# A nanobody against a foamy virus RNase H domain

The target is the RNase H type-1 domain of the Pro-Pol polyprotein from simian foamy virus type 3.

Target sequence: SEFSMVFYTDGSAIKHPNVNKSHNAGMGIAQVQFKPEFTVINTWSIPLGDHTAQLAEVAAVEFACKKALKIDGPVLIVTDSFYVAESVNKELPYWQSNGFFNNKKKPLKHVSKWKSIADCIQLKPDIIIIHEKGHQPTASTFHTEGNNLADKLATQGSY

Starting nanobody, numbered sequentially rather than by an antibody scheme: ELQLVESGGGLVQAGGSLTVSCAASGSVFAILAMGWSRQAPGKERELVAEIILGSYIKYADTVKGRFTISRDNAKNTLYLQMNSLKPEDTAMYYCAAGAFVKEIASVKTYWGQGTQVTVSG

Backbone model:
């Protein structure tokens, strides 16, 4: 099927030496269309404060999911994080069934964000969240421009 | 599971035209790209043409202007119309699709069995 919209997402965390109360995590999101050519519709560069890169990557995907709820038709969300893509696509159903606990019977990290993402997908099942590797023969170089833009936006938010 | 079946190959004279087809069946979560690759004897498989995200089309330089890729979404069929054929276009032509497979959280490439195109000069 043809996608109505594509979001590229990234999270970043930068350690700032000798800076007091500096922001050190941020997220970047680029909303684009490909009809007939790559067109940037919206961008976001959002500081997250003193947080990990992993949290920033989950937050960026959550943000894109919430935006996707207002878009008619299938929406593709591309993340630079295999961890997020794997979590959403393989683990999330199991987490929902067990109350969001890990194998050691402790609450998962980032539970509120995983719940939020799960809710979005339930409301709009044609949200597709993927990780794209740059070495695949189909579509691999196509995503480079979007991924680079999201990376820049996340890095900007980290400052 | 996505299945791809090519048809329409054959023998054609240089300067002639031929259309190959690829029927897609089965179910996958999302098809992100579909395209044609070819492999001549003794050569590596090369991308010929692809449709990305249903709308963005790319061609190899060696076929640009002569080949046209298209897709009939209602029939789930991909086409490659080949005009002004040359002996060097002789190859096995493979349909390919990149589709997201939710169970492995990854894009998987699916290939057809291929259809032979032979251009005699």
């Amino acid at each position: 099927s043809e996608f109505s919209m594509v979001f590229y997402t990234d999270g970043s965390a930068i350690k700032h030496p000798n800076v007091n109360k500096s922001h050190n995590a941020g997220m970047g999101i680029a909303q684009v269309q490909f009809k007939p050519e790559f067109t940037v519709i919206n961008t976001w560069s959002i500081p997250l404060g003193d947080h990990t890169a992993q949290l920033a990557e989950v937050a960026a995907v959550e943000f894109a999911c919430k935006k996707a709820l207002k878009i008619d038709g299938p929406v593709l969300i591309v993340t630079d994080s295999f961890y997020v893509a794997e979590s959403v696509n393989k683990e999330l159903p199991y987490w929902q069934s067990n109350g969001f606990f890990n194998n050691k019977k402790k609450p998962l990290k980032h539970v509120s964000k995983w719940k939020s993402i799960a809710d979005c997908i339930q409301l709009k099942p044609d949200i597709i969240i993927i990780h794209e590797k740059g070495h695949q023969p189909t579509a691999s170089t196509f995503h480079t421009e979007g991924n680079n833009l999201a990376d820049k936006l996340a890095t900007q938010g980290s400052y | 599971e996505l299945q791809l079946v090519e048809s329409g190959g054959g023998l054609v004279q240089a300067g002639g035209s031929l259309t190959v087809s690829c029927a897609a069946s089965g179910s996958v979560f999302a098809i992100l790209a579909m395209g044609w690759s070819r492999q001549a004897p003794g050569k590596e498989r090369e991308l010929v043409a692809e449709i990305i995200l249903g709308s963005y089309i790319k061609y190899a330089d060696t076929v640009k202007g002569r080949f046209t890729i298209s897709r009939d979404n209602a029939k789930n069929t991909l086409y490659l119309q080949m005009n002004s054929l040359k002996p060097e276009d002789t190859a096995m032509y493979y349909c390919a699709a990149g589709a997201f497979v939710k169970e492995i959280a990854s894009v998987k490439t699916y290939w057809g069995q291929g259809t032979q195109v032979t251009v005699s000069g």

All structures and binding changes here are computed predictions, not laboratory measurements.

## Loop contacts around the target's F34, F82 and I128

The first mutant changes the binder's I to F at position 52 and K to Y at position 58 in CDR2, and A to H at position 105 in CDR3. I52 and K58 graze target F142 and T141, respectively, while A105 rests against target E86 and K90. The modelled complex appears less stable than that of the starting design, which remains the template, the best design so far and the basis for the next mutant. No reliable pose emerges; the bulkier side chains may not fit.

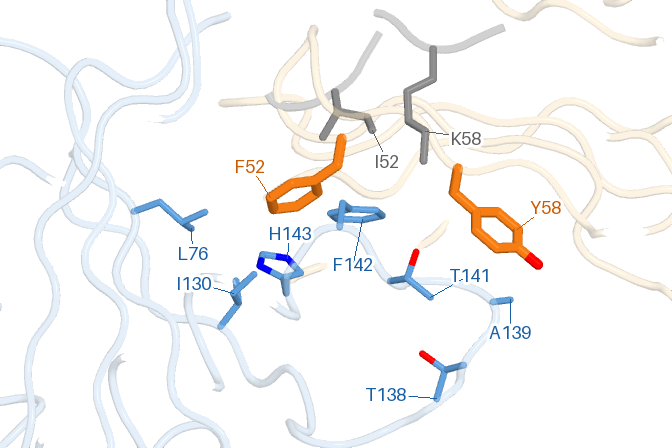
I to F at position 52 and K to Y at position 58, old side chains gray and new orange, with target residues including T141 and F142 in blue. Each close-up shows one of several predicted models, with close polar atoms joined by dashes; the text follows the consensus of the predictions, so the two can differ.

Next come A to I at position 30 in CDR1, S to T at position 55 in CDR2, and S to L at position 106 in CDR3. A30 only brushes target I128, S55 target E2, F34 and K35, and S106 target F82. This mutant is predicted to bind better and becomes the template. I30 now nestles against target I128, T55 against target E2 and K35, and L106 against target F82. Added nonpolar surface probably fills gaps, though no replacement can be credited alone.

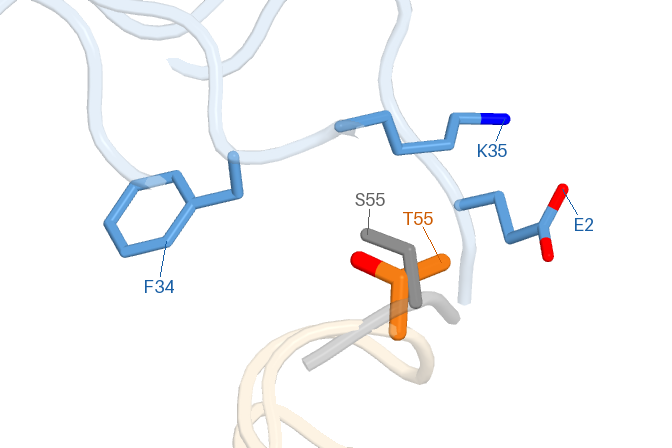
S to T at position 55, with target E2, F34 and K35.

Two reversals follow, I to A at position 30 and T to S at position 55, trimming the residues against target I128, E2 and K35. Predicted association is disfavored relative to the template. A30 only skims target I128, and S55 keeps target K35 but loses E2. Since L106 stays, at least one of I30 and T55 appears to contribute.

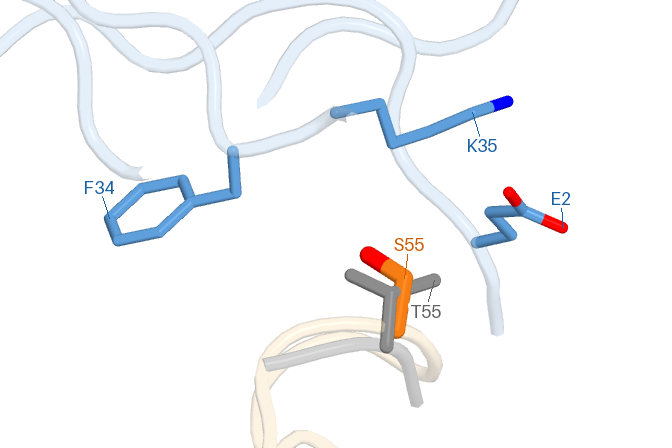
T to S at position 55, with target E2, F34 and K35.

## Hydrophobic side chains in CDR2 and CDR3

This mutant combines F to Y at position 100, I to R at position 104 and K to E at position 108. F100 lies against target N89 and I130, I104 grazes target F82 and K90, and K108 has no lasting partner. Predicted affinity declines sharply from the template, and the binder cannot be placed reliably. A hydroxyl near target I130, or a positive charge near target K90, may be unwelcome.

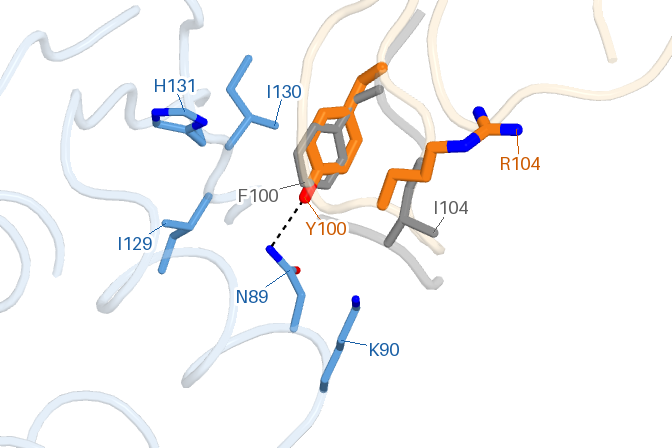
F to Y at position 100 and I to R at position 104, with target N89, K90 and I130.

In CDR2, consider L to N at position 53, G to N at position 54 and Y to L at position 56. L53 contacts target F3, F34 and L76, G54 brushes target S1 and E2, and Y56 meets target F34, E37 and F142. The binder is expected to stick far worse than the template. Its pose is uncertain, but losing a leucine and an aromatic ring from these sites plausibly spoils the fit to the target's phenylalanines.

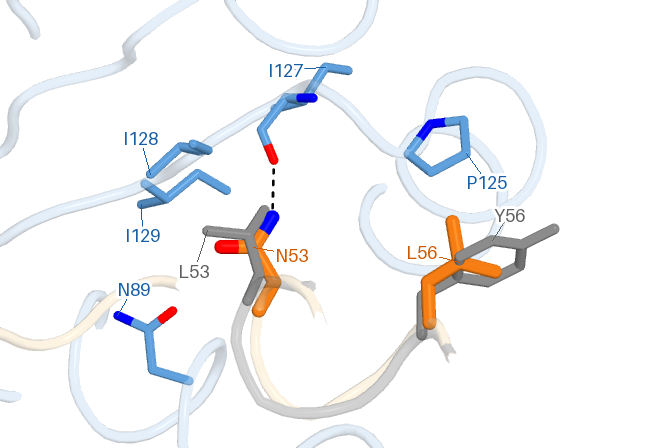
L to N at position 53 and Y to L at position 56, the old binder overlaid on the new pose, with target N89, I127 and I128.

Now take I to L at position 52, A to N at position 96 and L to H at position 106. I52 leans on target F34 and S140, A96 skims target T138, and L106 meets target F82. The computed complex appears far less stable than the template's. Without a dependable pose, altered shape and added polarity are only possible causes.

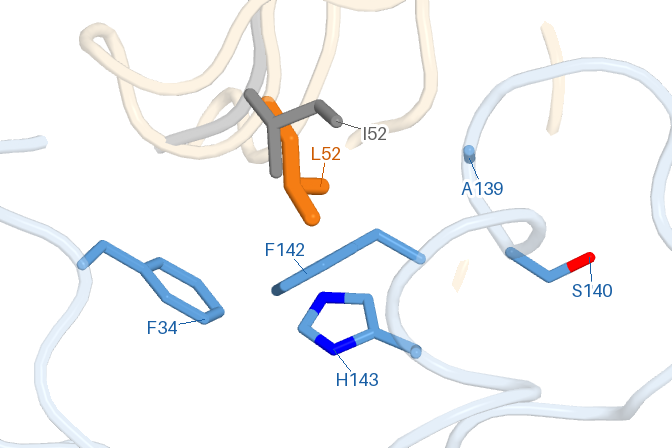
I to L at position 52, with target F34, S140 and F142.

The next mutant carries L to F at position 53, E to R at position 103 and K to E at position 108. L53 sits against target F3, F34 and L76, E103 grazes target K90, and K108 is free. It is predicted to bind worse than the template. F53 additionally reaches target E2, V6 and H143, but the pose shifts and binder I52 loses target F34. The ring may displace its neighbors, or the charge reversals may be responsible.

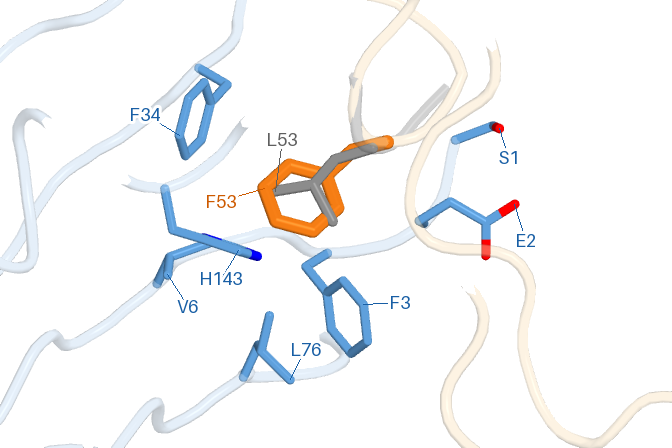
L to F at position 53, with target F3, V6, F34 and L76.

F to V at position 100 and K to Q at position 102 alter two residues touching target N89; F100 also touches target I130. Modelled association is strongly disfavored relative to the template, with no trustworthy pose. Both mutants lacking F100 fare badly, suggesting that phenylalanine matters here, although neither isolates it.

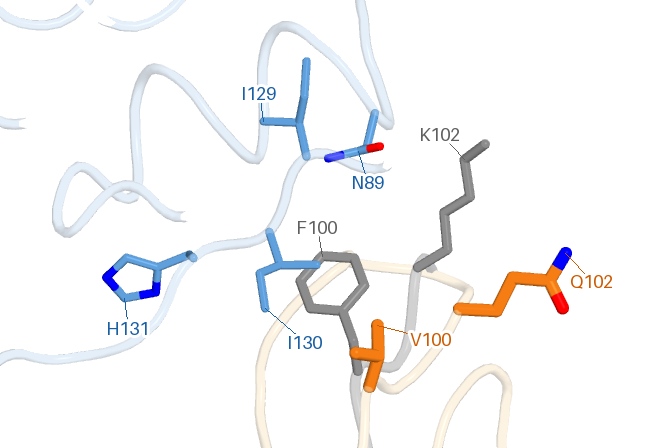
F to V at position 100 and K to Q at position 102, with target N89 and I130.

K to R at position 102 comes with T to S at position 109. K102 rests on target N89, and T109 brushes target T138. Predicted affinity hardly departs from the template, which is kept. R102 adds a hydrogen bond to target N89, perhaps offset by packing lost at binder I52 and T55.

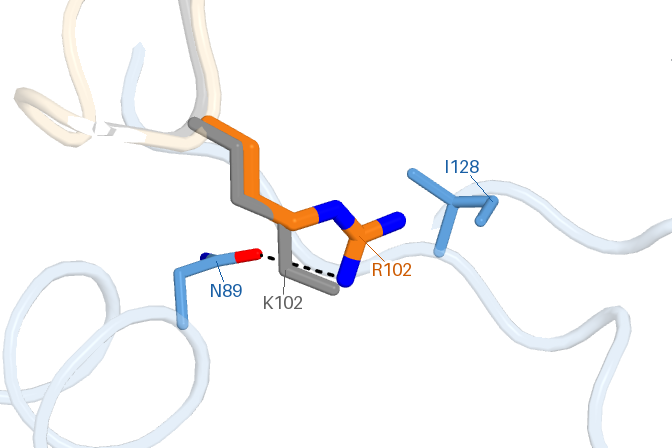
K to R at position 102, with target N89 and I128.

## The target loop from H135 to F142

G to I at position 98 adds a side chain where CDR3 has no steady contact. The binder is expected to stick slightly better and becomes the template. I98 reaches target H135 and S140, and framework S37 gains a hydrogen bond to the backbone of target T138. Isoleucine probably fills unused space, while losses elsewhere, including binder K102 against target N89, may limit the gain.

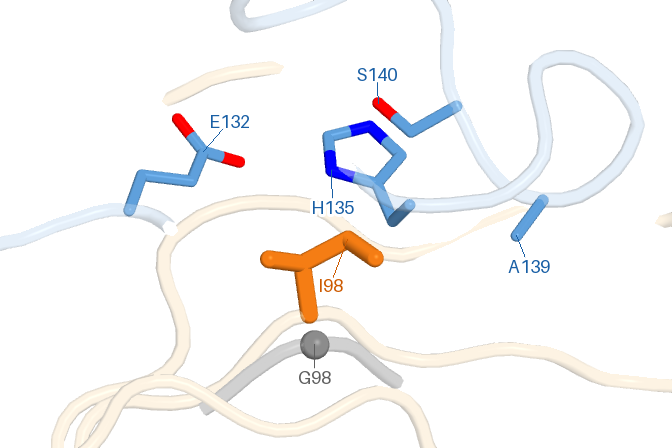
G to I at position 98, with target H135, A139 and S140.

L to M at position 32 changes a CDR1 residue lying against target F142. The modelled complex appears about as stable as the template's, so leucine stays. M32 keeps that contact and adds target L76 and I130. Either hydrophobic side chain seems adequate.

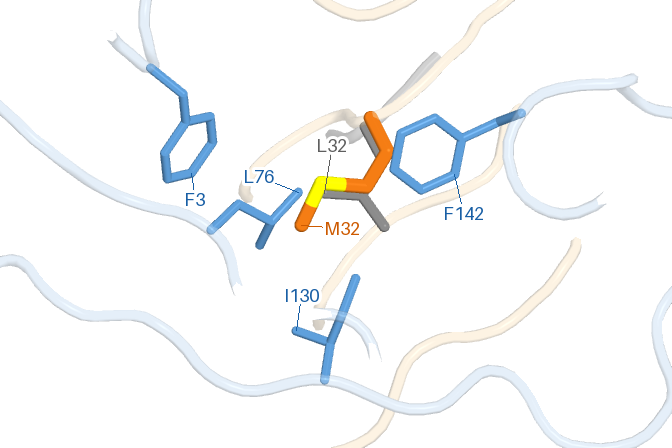
L to M at position 32, with target L76, I130 and F142.

K to T at position 58 shortens a residue that hydrogen-bonds to target T141. This mutant is predicted to bind worse than the template. T58 finds no lasting partner, suggesting that lysine's reach and amino group matter, consistent with the earlier mutant containing Y58.

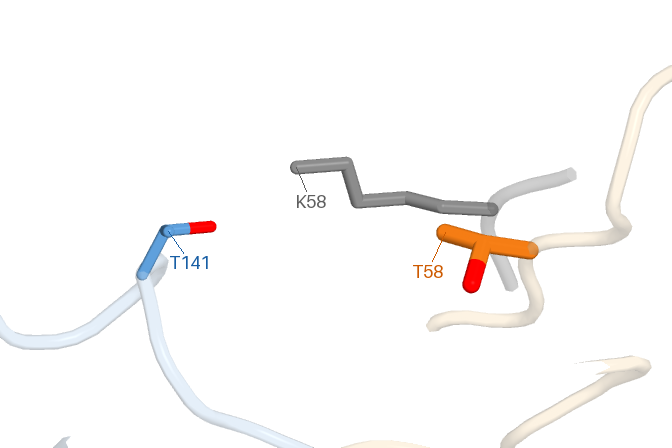
K to T at position 58, with target T141.

## The margins of CDR1 and CDR3

L to I at position 106 is paired with K to I at position 108. L106 contacts target F82, while K108 has no regular partner. Predicted association is on par with the template, which is retained. Neither isoleucine engages the target, so the F82 contact may be dispensable, or compensated by a new hydrogen bond from binder W111 to target Q136.

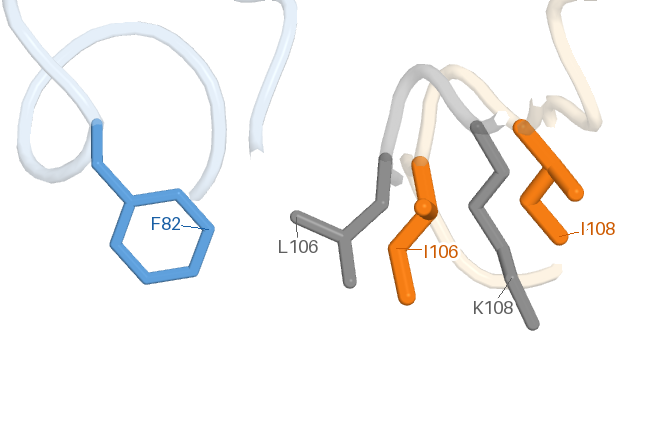
L to I at position 106 and K to I at position 108, with target F82.

In CDR1, take F to D at position 29 and I to V at position 31. F29 makes no steady contact, and I31 shares a backbone hydrogen bond with target S1. Predicted affinity improves, and this mutant becomes the template. Neither new residue holds the target, although binder L32 regains target I130 and binder A105 regains target E86. The contacts do not clearly explain the gain.

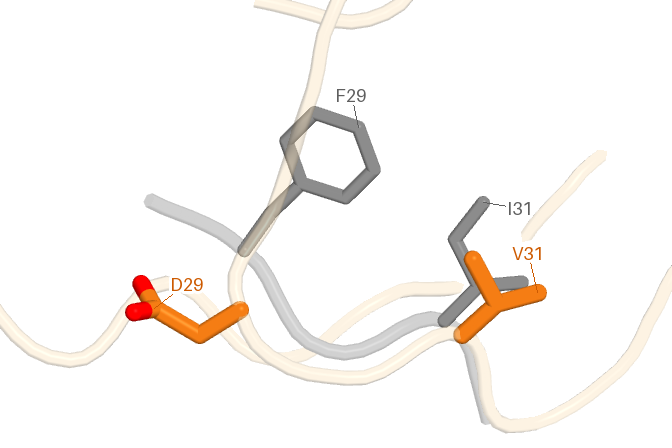
F to D at position 29 and I to V at position 31, with no target residue close enough to draw.

Next are A to I at position 96 and I to D at position 104. A96 sits against target A139, and I104 grazes target F82. The binder is expected to stick far worse than the template. I96 only brushes target S140, D104 skims target F82 and K90, and binder S37 loses its bond to target T138. Crowding at 96 or a charge beside the target's ring could be responsible.

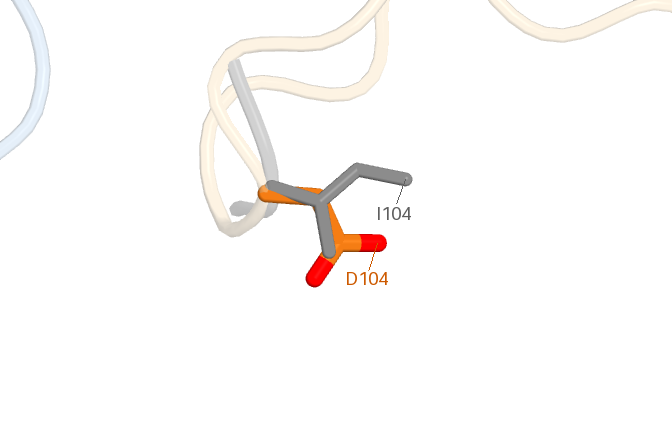
I to D at position 104, with no target residue close enough to draw.

Another mutant restores starting residues through V to I at position 31, T to S at position 55 and I to G at position 98. V31 is free, T55 meets target K35, and I98 covers target A139 and S140. The computed complex appears far less stable than the template's. I31 regains its bond to target S1 and S55 keeps target K35, but G98 scarcely reaches target A139, and binder S37 loses target T138. A looser hold on this loop may contribute, though the replacements are not separated.

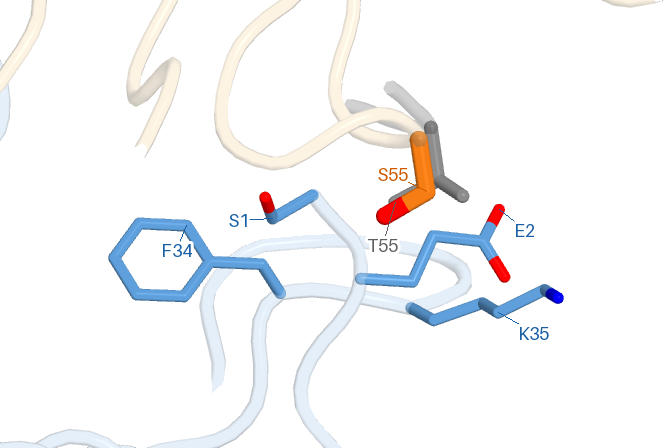
T to S at position 55, with target E2, F34 and K35.

## The interface as a whole

The best design carries F to D at position 29, A to I at position 30, I to V at position 31, S to T at position 55, G to I at position 98 and S to L at position 106. It is predicted to bind far better than the start, with moderate confidence in the modelled interface.

Its sequence: ELQLVESGGGLVQAGGSLTVSCAASGSVDIVLAMGWSRQAPGKERELVAEIILGTYIKYADTVKGRFTISRDNAKNTLYLQMNSLKPEDTAMYYCAAIAFVKEIALVKTYWGQGTQVTVSG

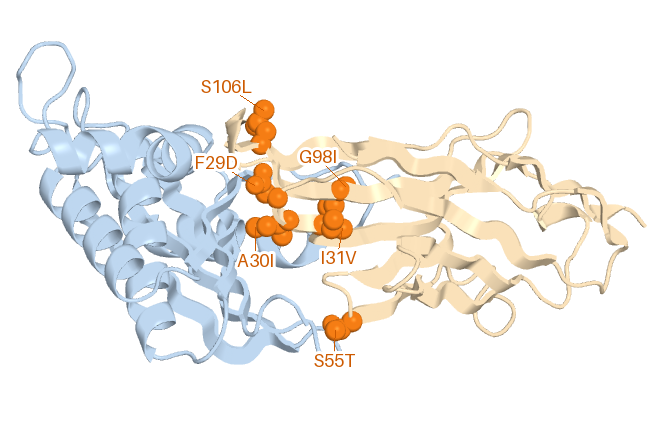
The final complex, target pale blue and binder pale orange, with side chains that differ from the start as orange spheres.

The predictions favor hydrophobic cover for target F3, F34, I128 and F142, supplied by binder I30, I52, L53, Y56 and either leucine or methionine at 32, with T55 alongside target K35. They also favor keeping binder F100 against target N89 and I130. Along the target loop around S140, single replacements support isoleucine at 98, modestly, and a long hydrogen-bond donor, lysine, at 58.

They disfavor shortening K58 to threonine. Less certainly, because these replacements come in groups, they argue against larger residues at binder positions 96 and 105, polar ones at 53 and 106, either charge at 104, glutamate at 108, and reshaping I52, L53, Y56 or F100.